Client: The target is an anti-sigma factor antagonist from Streptomyces.

Target sequence: MPERLLITRTTTDDGVCLVTVAGEIDLDGSVRFREVLLSCLRTGQGAVADLAGVTFMDSSGINALITAHQAAEAGGVWLRLAAPQQAVRRVLELVGVDALIPSYPSVAEALAA

Starting minibinder sequence: SEEEKRETLRRMLRVVRRNKRLYAEMAEEEEGGDEERREKIRELLEKLDDFERELERELRKPEIDLKEPKEEYWDLIRLVNDFLA

Here is the predicted structure of the unmutated complex.
């Protein structure tokens, strides 16, 4: 089978929802990614999307992040990105997402911000 | 805080300026290529120019309002994302 997108969520001791993603975020994967992010943002004071395992993200994944961030702002909570690989970071920068959605080198740093 | 709002505007301005350079390079790299794509890049550059001036004006104000600049920025980001799709 082709590579699969794996998404898991956990809640930290401080009540932050940690979404861990591995694989490729394309059109099909972006639906799940968005749904998990939105669910996560409803249940806590903030969310961290751990992108360390993401090898590819297209425009649909970018839209999921934008939608999630706007939902976070509307709900008075925050969304932070952690550990995007170089290819994903380049796409985030090319689109300009990094101006408003903060990204950190590690989950620990994203949680501490 | 007012300082956090100003830092947000400064970060947006830095990203806008960076992306103007990137998109200008993309327009040059489309030499002999798709004219429709080059026209869209030029339109994005014009929108970035307009937005850059708006951010500079907002930064000169004694009090910062992030609501409209953020909404305009997200609209611009979605246009860029659609173009890159």

Consultant: Every structure and outcome here comes from computed models of the complex, not from measurement.

Client: The first trial changes the binder's Tyr73 to Trp and Arg78 to Met. If built, would it beat the starting design?

Consultant: Probably not; it is predicted to fall far short. Both sit on helix 3. Trp73 keeps tyrosine's hydrogen bond to the target's Gly96 backbone, but Met78 loses arginine's bonds to the target's Asn63 and Gln70. That loss is the likelier cause, though neither edit is tested alone.

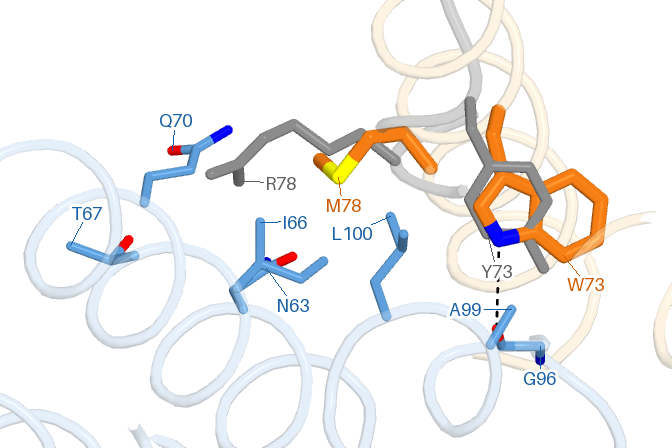
Tyr73 to Trp and Arg78 to Met, with old side chains in gray, new ones in orange and target residues, including Asn63, Gln70 and Gly96, in blue. Each close-up shows one of several predicted models, with close polar atoms joined by dashes; the text follows the consensus of the predictions, so the two can differ.

Client: What does Lys70 to Asn do to binding?

Consultant: Predicted binding becomes much weaker, so the starting design remains the current lead. Lys70, on helix 3, forms a salt bridge with the target's Glu73, while the shorter, neutral asparagine finds no lasting contact. The binder's Asn19 also loses a bond to the target's Glu93 backbone.

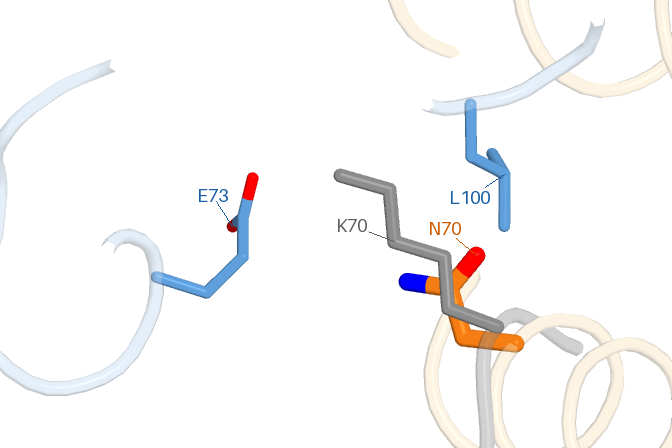
Lys70 to Asn, beside the target's Glu73 and Leu100.

Client: What affinity change is expected from Trp74 to His with Ala85 to Leu?

Consultant: A predicted increase, and both edits enter the current lead. On helix 3, His74 gives up some of tryptophan's broad packing but hydrogen-bonds to the target's His69. At the binder's tail, Ala85 only grazes the target's Ser59, whereas the larger leucine rests against Ser59 and Val95. Either edit could supply the gain.

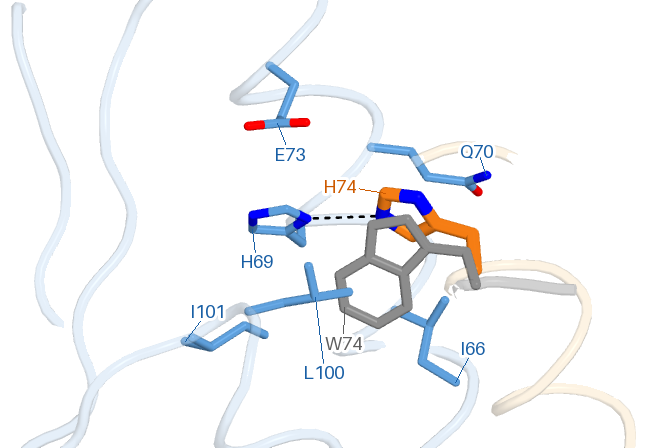
Trp74 to His, with target residues including Ile66, His69, Gln70 and Leu100.

Client: Would a variant with Val15 to Leu and Tyr73 to Ile outdo the current lead?

Consultant: Probably not; its modelled binding is far weaker. Leu15, on helix 1, touches the target's Gly96 and Ala99 just as valine does. Ile73 keeps only the target's Leu100, losing the Gly96 backbone bond and the packing against Gly96 and Ala99. Isoleucine's side chain cannot donate a hydrogen bond, which may contribute.

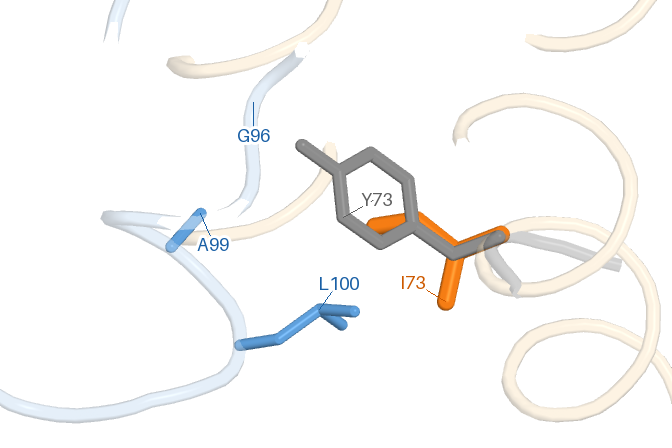
Tyr73 to Ile, near the target's Gly96, Ala99 and Leu100.

Client: How does Val15 to Thr affect binding?

Consultant: Predicted binding is essentially unchanged, and valine stays. Threonine has a similar shape and still meets the target's Ala99, though no longer Gly96. That small loss seems tolerable.

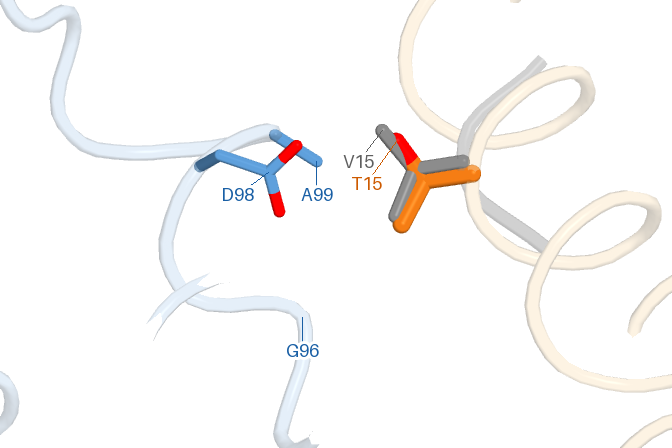
Val15 to Thr, with the target's Gly96, Asp98 and Ala99.

Client: What should happen to affinity with Tyr23 to Ala and Lys70 to Arg?

Consultant: A large decrease is predicted. Arg70 preserves the salt bridge to the target's Glu73, so suspicion falls on position 23 in helix 1. Tyrosine there lies against the target's Leu94 and bonds to its backbone, and alanine does neither. Nearby, the binder's Arg18 loses its salt bridge to the target's Asp98.

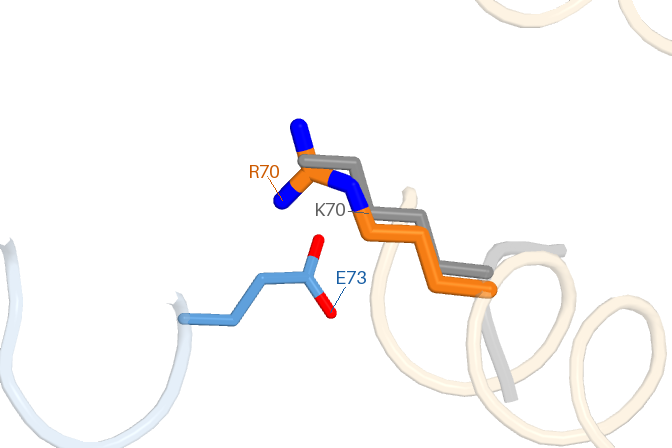
Lys70 to Arg, beside the target's Glu73.

Client: Would Asn19 to Leu with Glu30 to Ser beat the current lead?

Consultant: Probably not; the prediction puts it far behind. Both are on helix 1, where position 30 has no stable target contact either way. Asn19 bonds to the backbone of the target's Glu93 and Leu94, while nonpolar leucine only brushes that stretch. The lost bonds may matter in this design, but an effect of Ser30 cannot be excluded.

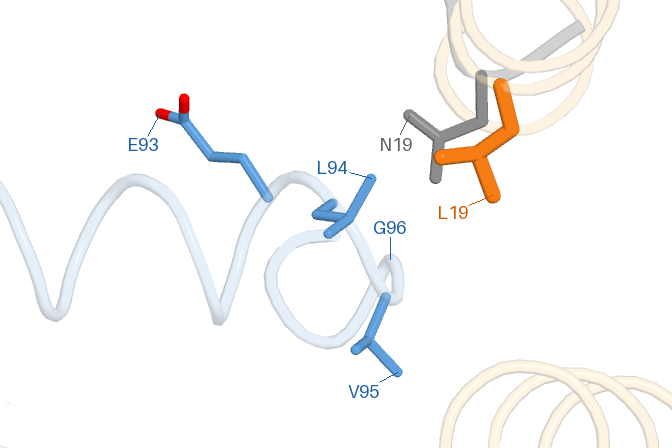
Asn19 to Leu, with the target's Glu93, Leu94, Val95 and Gly96.

Client: What consequence does Arg11 to Met have?

Consultant: Computed binding becomes much weaker. Arg11, on helix 1, leans against the target's Ala99 and hydrogen-bonds to its backbone. Methionine keeps the packing but loses the bond.

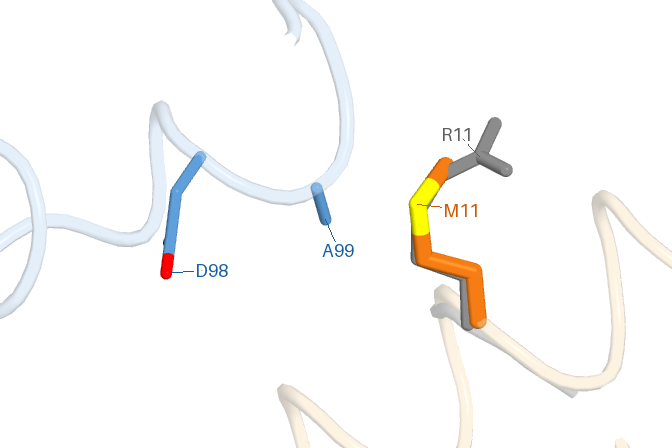
Arg11 to Met, near the target's Asp98 and Ala99.

Client: And the expected affinity change for Arg11 to Asn?

Consultant: None to speak of, and arginine stays. Asparagine scarcely reaches the target's Asp98 and Ala99, and it too lacks the backbone bond. Losing that bond therefore cannot by itself explain methionine's result, and the contacts leave the difference unexplained.

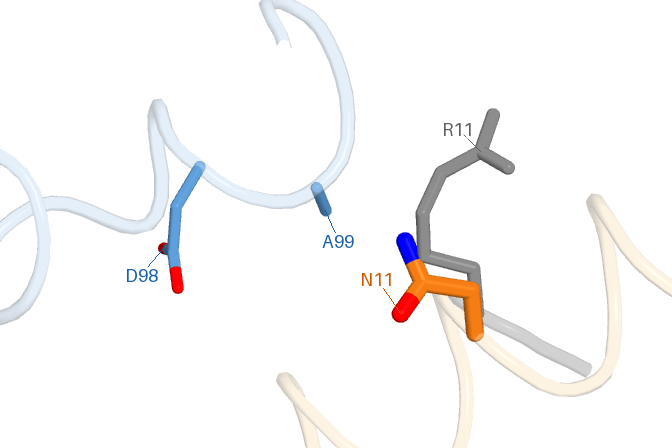
Arg11 to Asn, near the target's Asp98 and Ala99.

Client: If Lys70 to Ile and His74 to Trp were built together, would they bind better than the current lead?

Consultant: Probably not; the two designs are predicted to be even, so neither edit is kept. Ile70 trades the salt bridge with the target's Glu73 for nonpolar contact with Leu100. Trp74 keeps the bond to the target's His69 and spreads onto Ile66, Val97 and Ile101. Meanwhile the binder's Arg18 loses its salt bridge, so gains and losses may cancel.

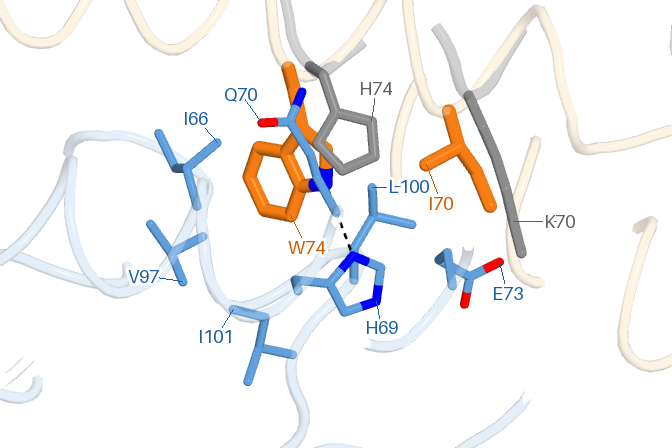
Lys70 to Ile and His74 to Trp, with target residues including His69, Glu73 and Leu100.

Client: What do Arg11 to Lys and Tyr73 to Leu do to binding?

Consultant: It becomes far weaker in the model. Lys11 bonds to the target's backbone at Asp98 instead of Ala99. Leu73 still touches the target's Ala99 and Leu100 but loses Gly96 entirely. This echoes Ile73 and suggests that a ring bearing a hydrogen-bond donor suits the site, though both trials include a second edit.

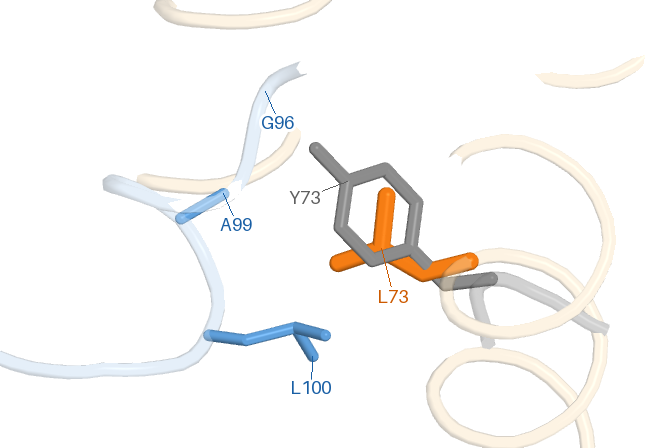
Tyr73 to Leu, with the target's Gly96, Ala99 and Leu100.

Client: How is affinity expected to change with His74 to Lys?

Consultant: It is predicted to drop sharply. Lysine retains contact with the target's Gln70 and Leu100 and gains a salt bridge to Glu73, but loses the His69 bond. The binder's Arg78 also loses a bond to the target's Thr67. Plausibly, a flat ring such as histidine or tryptophan fits this partly nonpolar patch better than a flexible, charged chain.

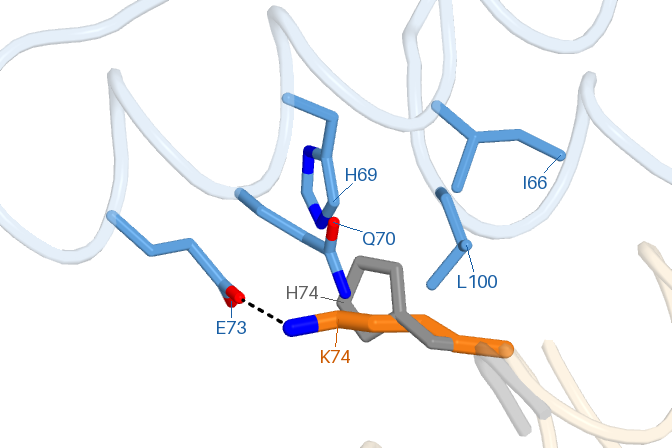
His74 to Lys, with target residues including His69, Gln70, Glu73 and Leu100.

Client: Would an Asn81 to Ala variant bind better than the current lead?

Consultant: Most likely, yes, according to the prediction, and Ala81 joins the current lead. On helix 3, alanine gives up asparagine's bond to the target's Ser59 backbone but still sits against Ser59 and Ile62. The binder's Leu85 now reaches the target's Val91, and His74 shifts its packing from the target's Leu100 to Ile66. A smaller side chain that favors helices may let this one settle more snugly.

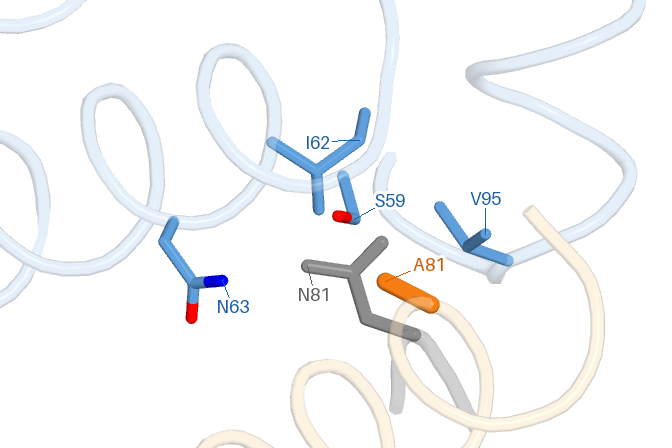
Asn81 to Ala, with the target's Ser59, Ile62, Asn63 and Val95.

Client: What follows from combining Asn19 to Leu with His74 to Trp?

Consultant: Predicted binding stays about level, and neither is carried forward. Leu19 again loses the backbone bonds to the target's Glu93 and Leu94, while Trp74 adds packing against the target's Val97, Leu100 and Ile101. The binder's Arg18 also picks up a bond to the target's Leu94 backbone. Such gains may compensate, so Asn19 does not look indispensable.

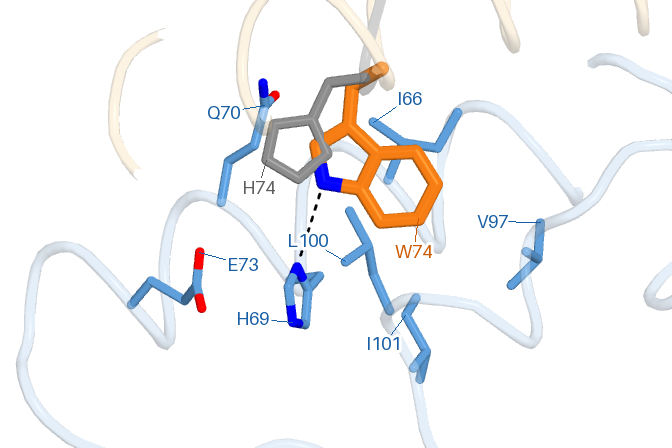
His74 to Trp, with target residues including His69, Val97, Leu100 and Ile101.

Client: What is the expected affinity change for Glu35 to Pro?

Consultant: Practically none, so glutamate stays. Neither residue engages the target from this spot on helix 2. Proline often disrupts helices, but no binding penalty shows in this prediction.

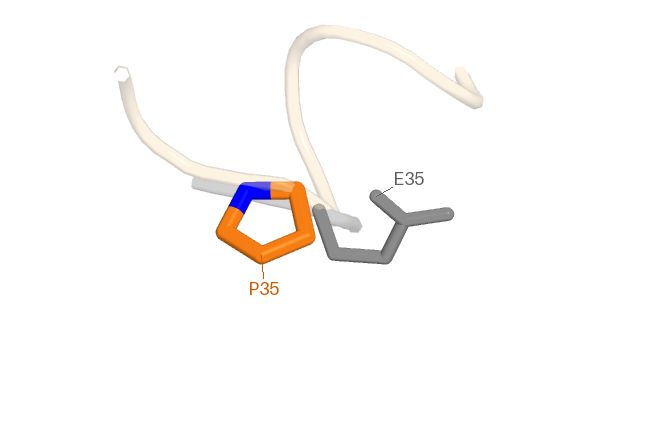
Glu35 to Pro, with no target residue close enough to draw.

Client: Would Glu63 to Lys improve on the current lead?

Consultant: Probably not; they are expected to bind about equally, and the edit is dropped. This binder loop position has no steady contact with the target, which is probably why reversing its charge matters little.

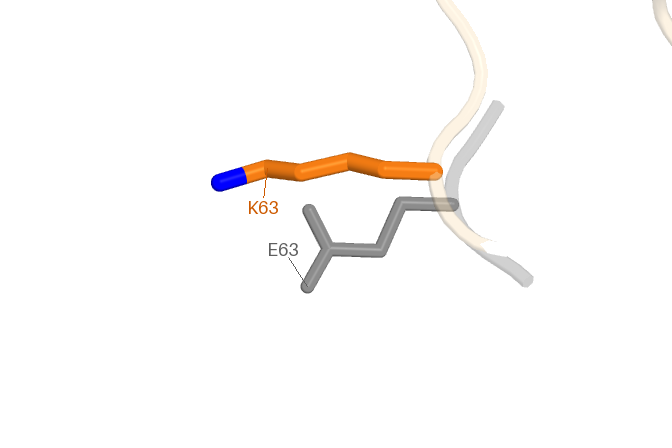
Glu63 to Lys, with no target residue near enough to show.

Client: What does Lys70 to Ile do on its own?

Consultant: Modelled binding is about unchanged, and lysine stays. Isoleucine loses the salt bridge and only skims the target's His69, Glu73 and Leu100. The bridge thus appears dispensable here, and its loss alone may not explain the drop with Asn70 in the starting design.

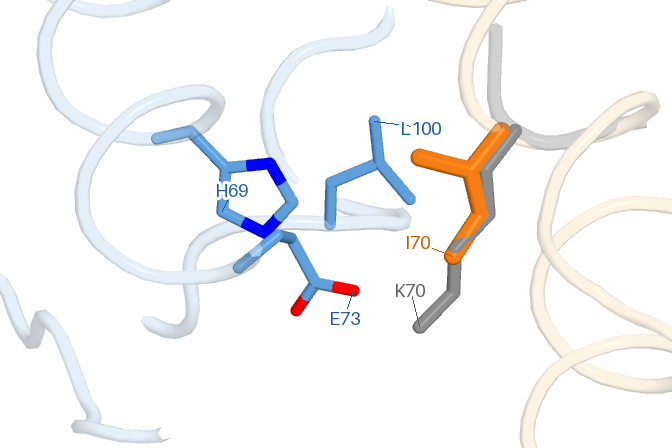
Lys70 to Ile, beside the target's His69, Glu73 and Leu100.

Client: What change in affinity should Asp49 to Ile bring?

Consultant: A large predicted decrease, so aspartate stays. Neither residue at this helix 2 position holds a contact with the target. Yet the binder's Arg18 loses its salt bridge to the target's Asp98 and its packing against Glu93, and the binder's Val15 leaves the target's Ala99. An indirect shift of helix 1 is possible, but the contacts do not show how it would arise.

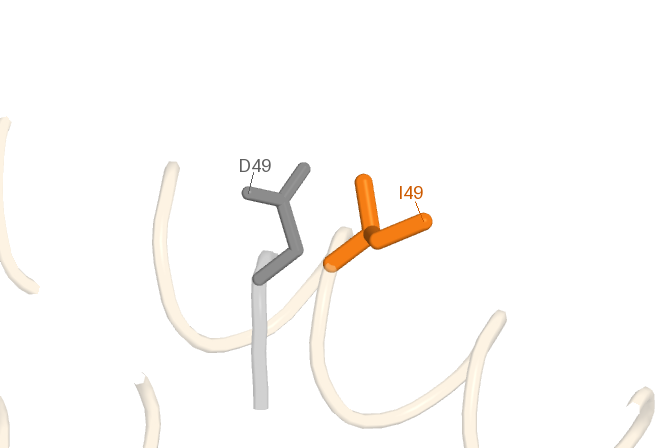
Asp49 to Ile, with no target residue close enough to draw.

Client: Which design comes out best overall?

Consultant: The one carrying Trp74 to His, Asn81 to Ala and Ala85 to Leu, which is predicted to bind better than the start and has a confidently modelled interface.

Final sequence: SEEEKRETLRRMLRVVRRNKRLYAEMAEEEEGGDEERREKIRELLEKLDDFERELERELRKPEIDLKEPKEEYHDLIRLVADFLL

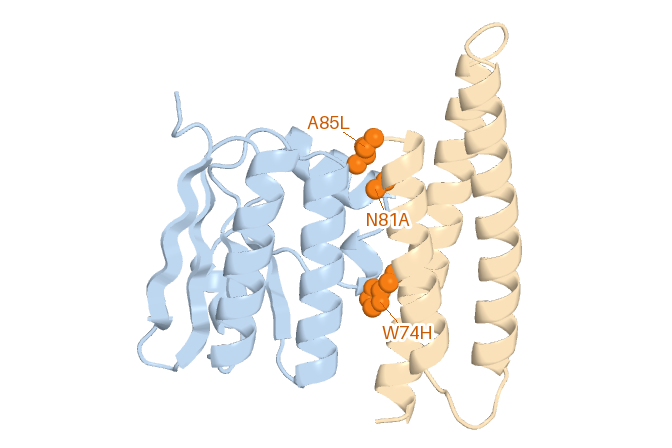
The whole final complex, with the target in pale blue, the binder in pale orange and the side chains that differ from the start as orange spheres.

Client: So what does this target want from a binder?

Consultant: The predictions favor two helices that cover its nonpolar side chains and offer hydrogen bonds to its exposed backbone from Glu93 to Ala99. On binder helix 1, Arg18, Asn19 and Tyr23 supply such bonds, with Arg18 also pairing with the target's Asp98. Binder position 15 accepts a compact valine or threonine.

On helix 3, they favor an aromatic donor such as Tyr73 facing the target's Gly96, histidine or tryptophan at 74 beside the target's His69, and a long polar Arg78 reaching the target's Asn63, Thr67 and Gln70. Small alanine is preferred to asparagine at 81, amid nonpolar packing from the binder's Ile77, Val80, Leu84 and Leu85. Support for positions 19, 23, 73, 78 and 85 comes from paired edits, and that for 18, 77, 80 and 84 from contacts alone.

The predictions argue against giving the binder Met11, Ile49, Asn70 or Lys74 and, less certainly, Ala23, Met78 or an aliphatic residue at 73. Leu19 looks risky, depending on what accompanies it. Since Asn11 and Ile70 are tolerated and Ala81 gains despite a lost hydrogen bond, the predictions favor judging how a side chain fits the whole interface over preserving every polar contact.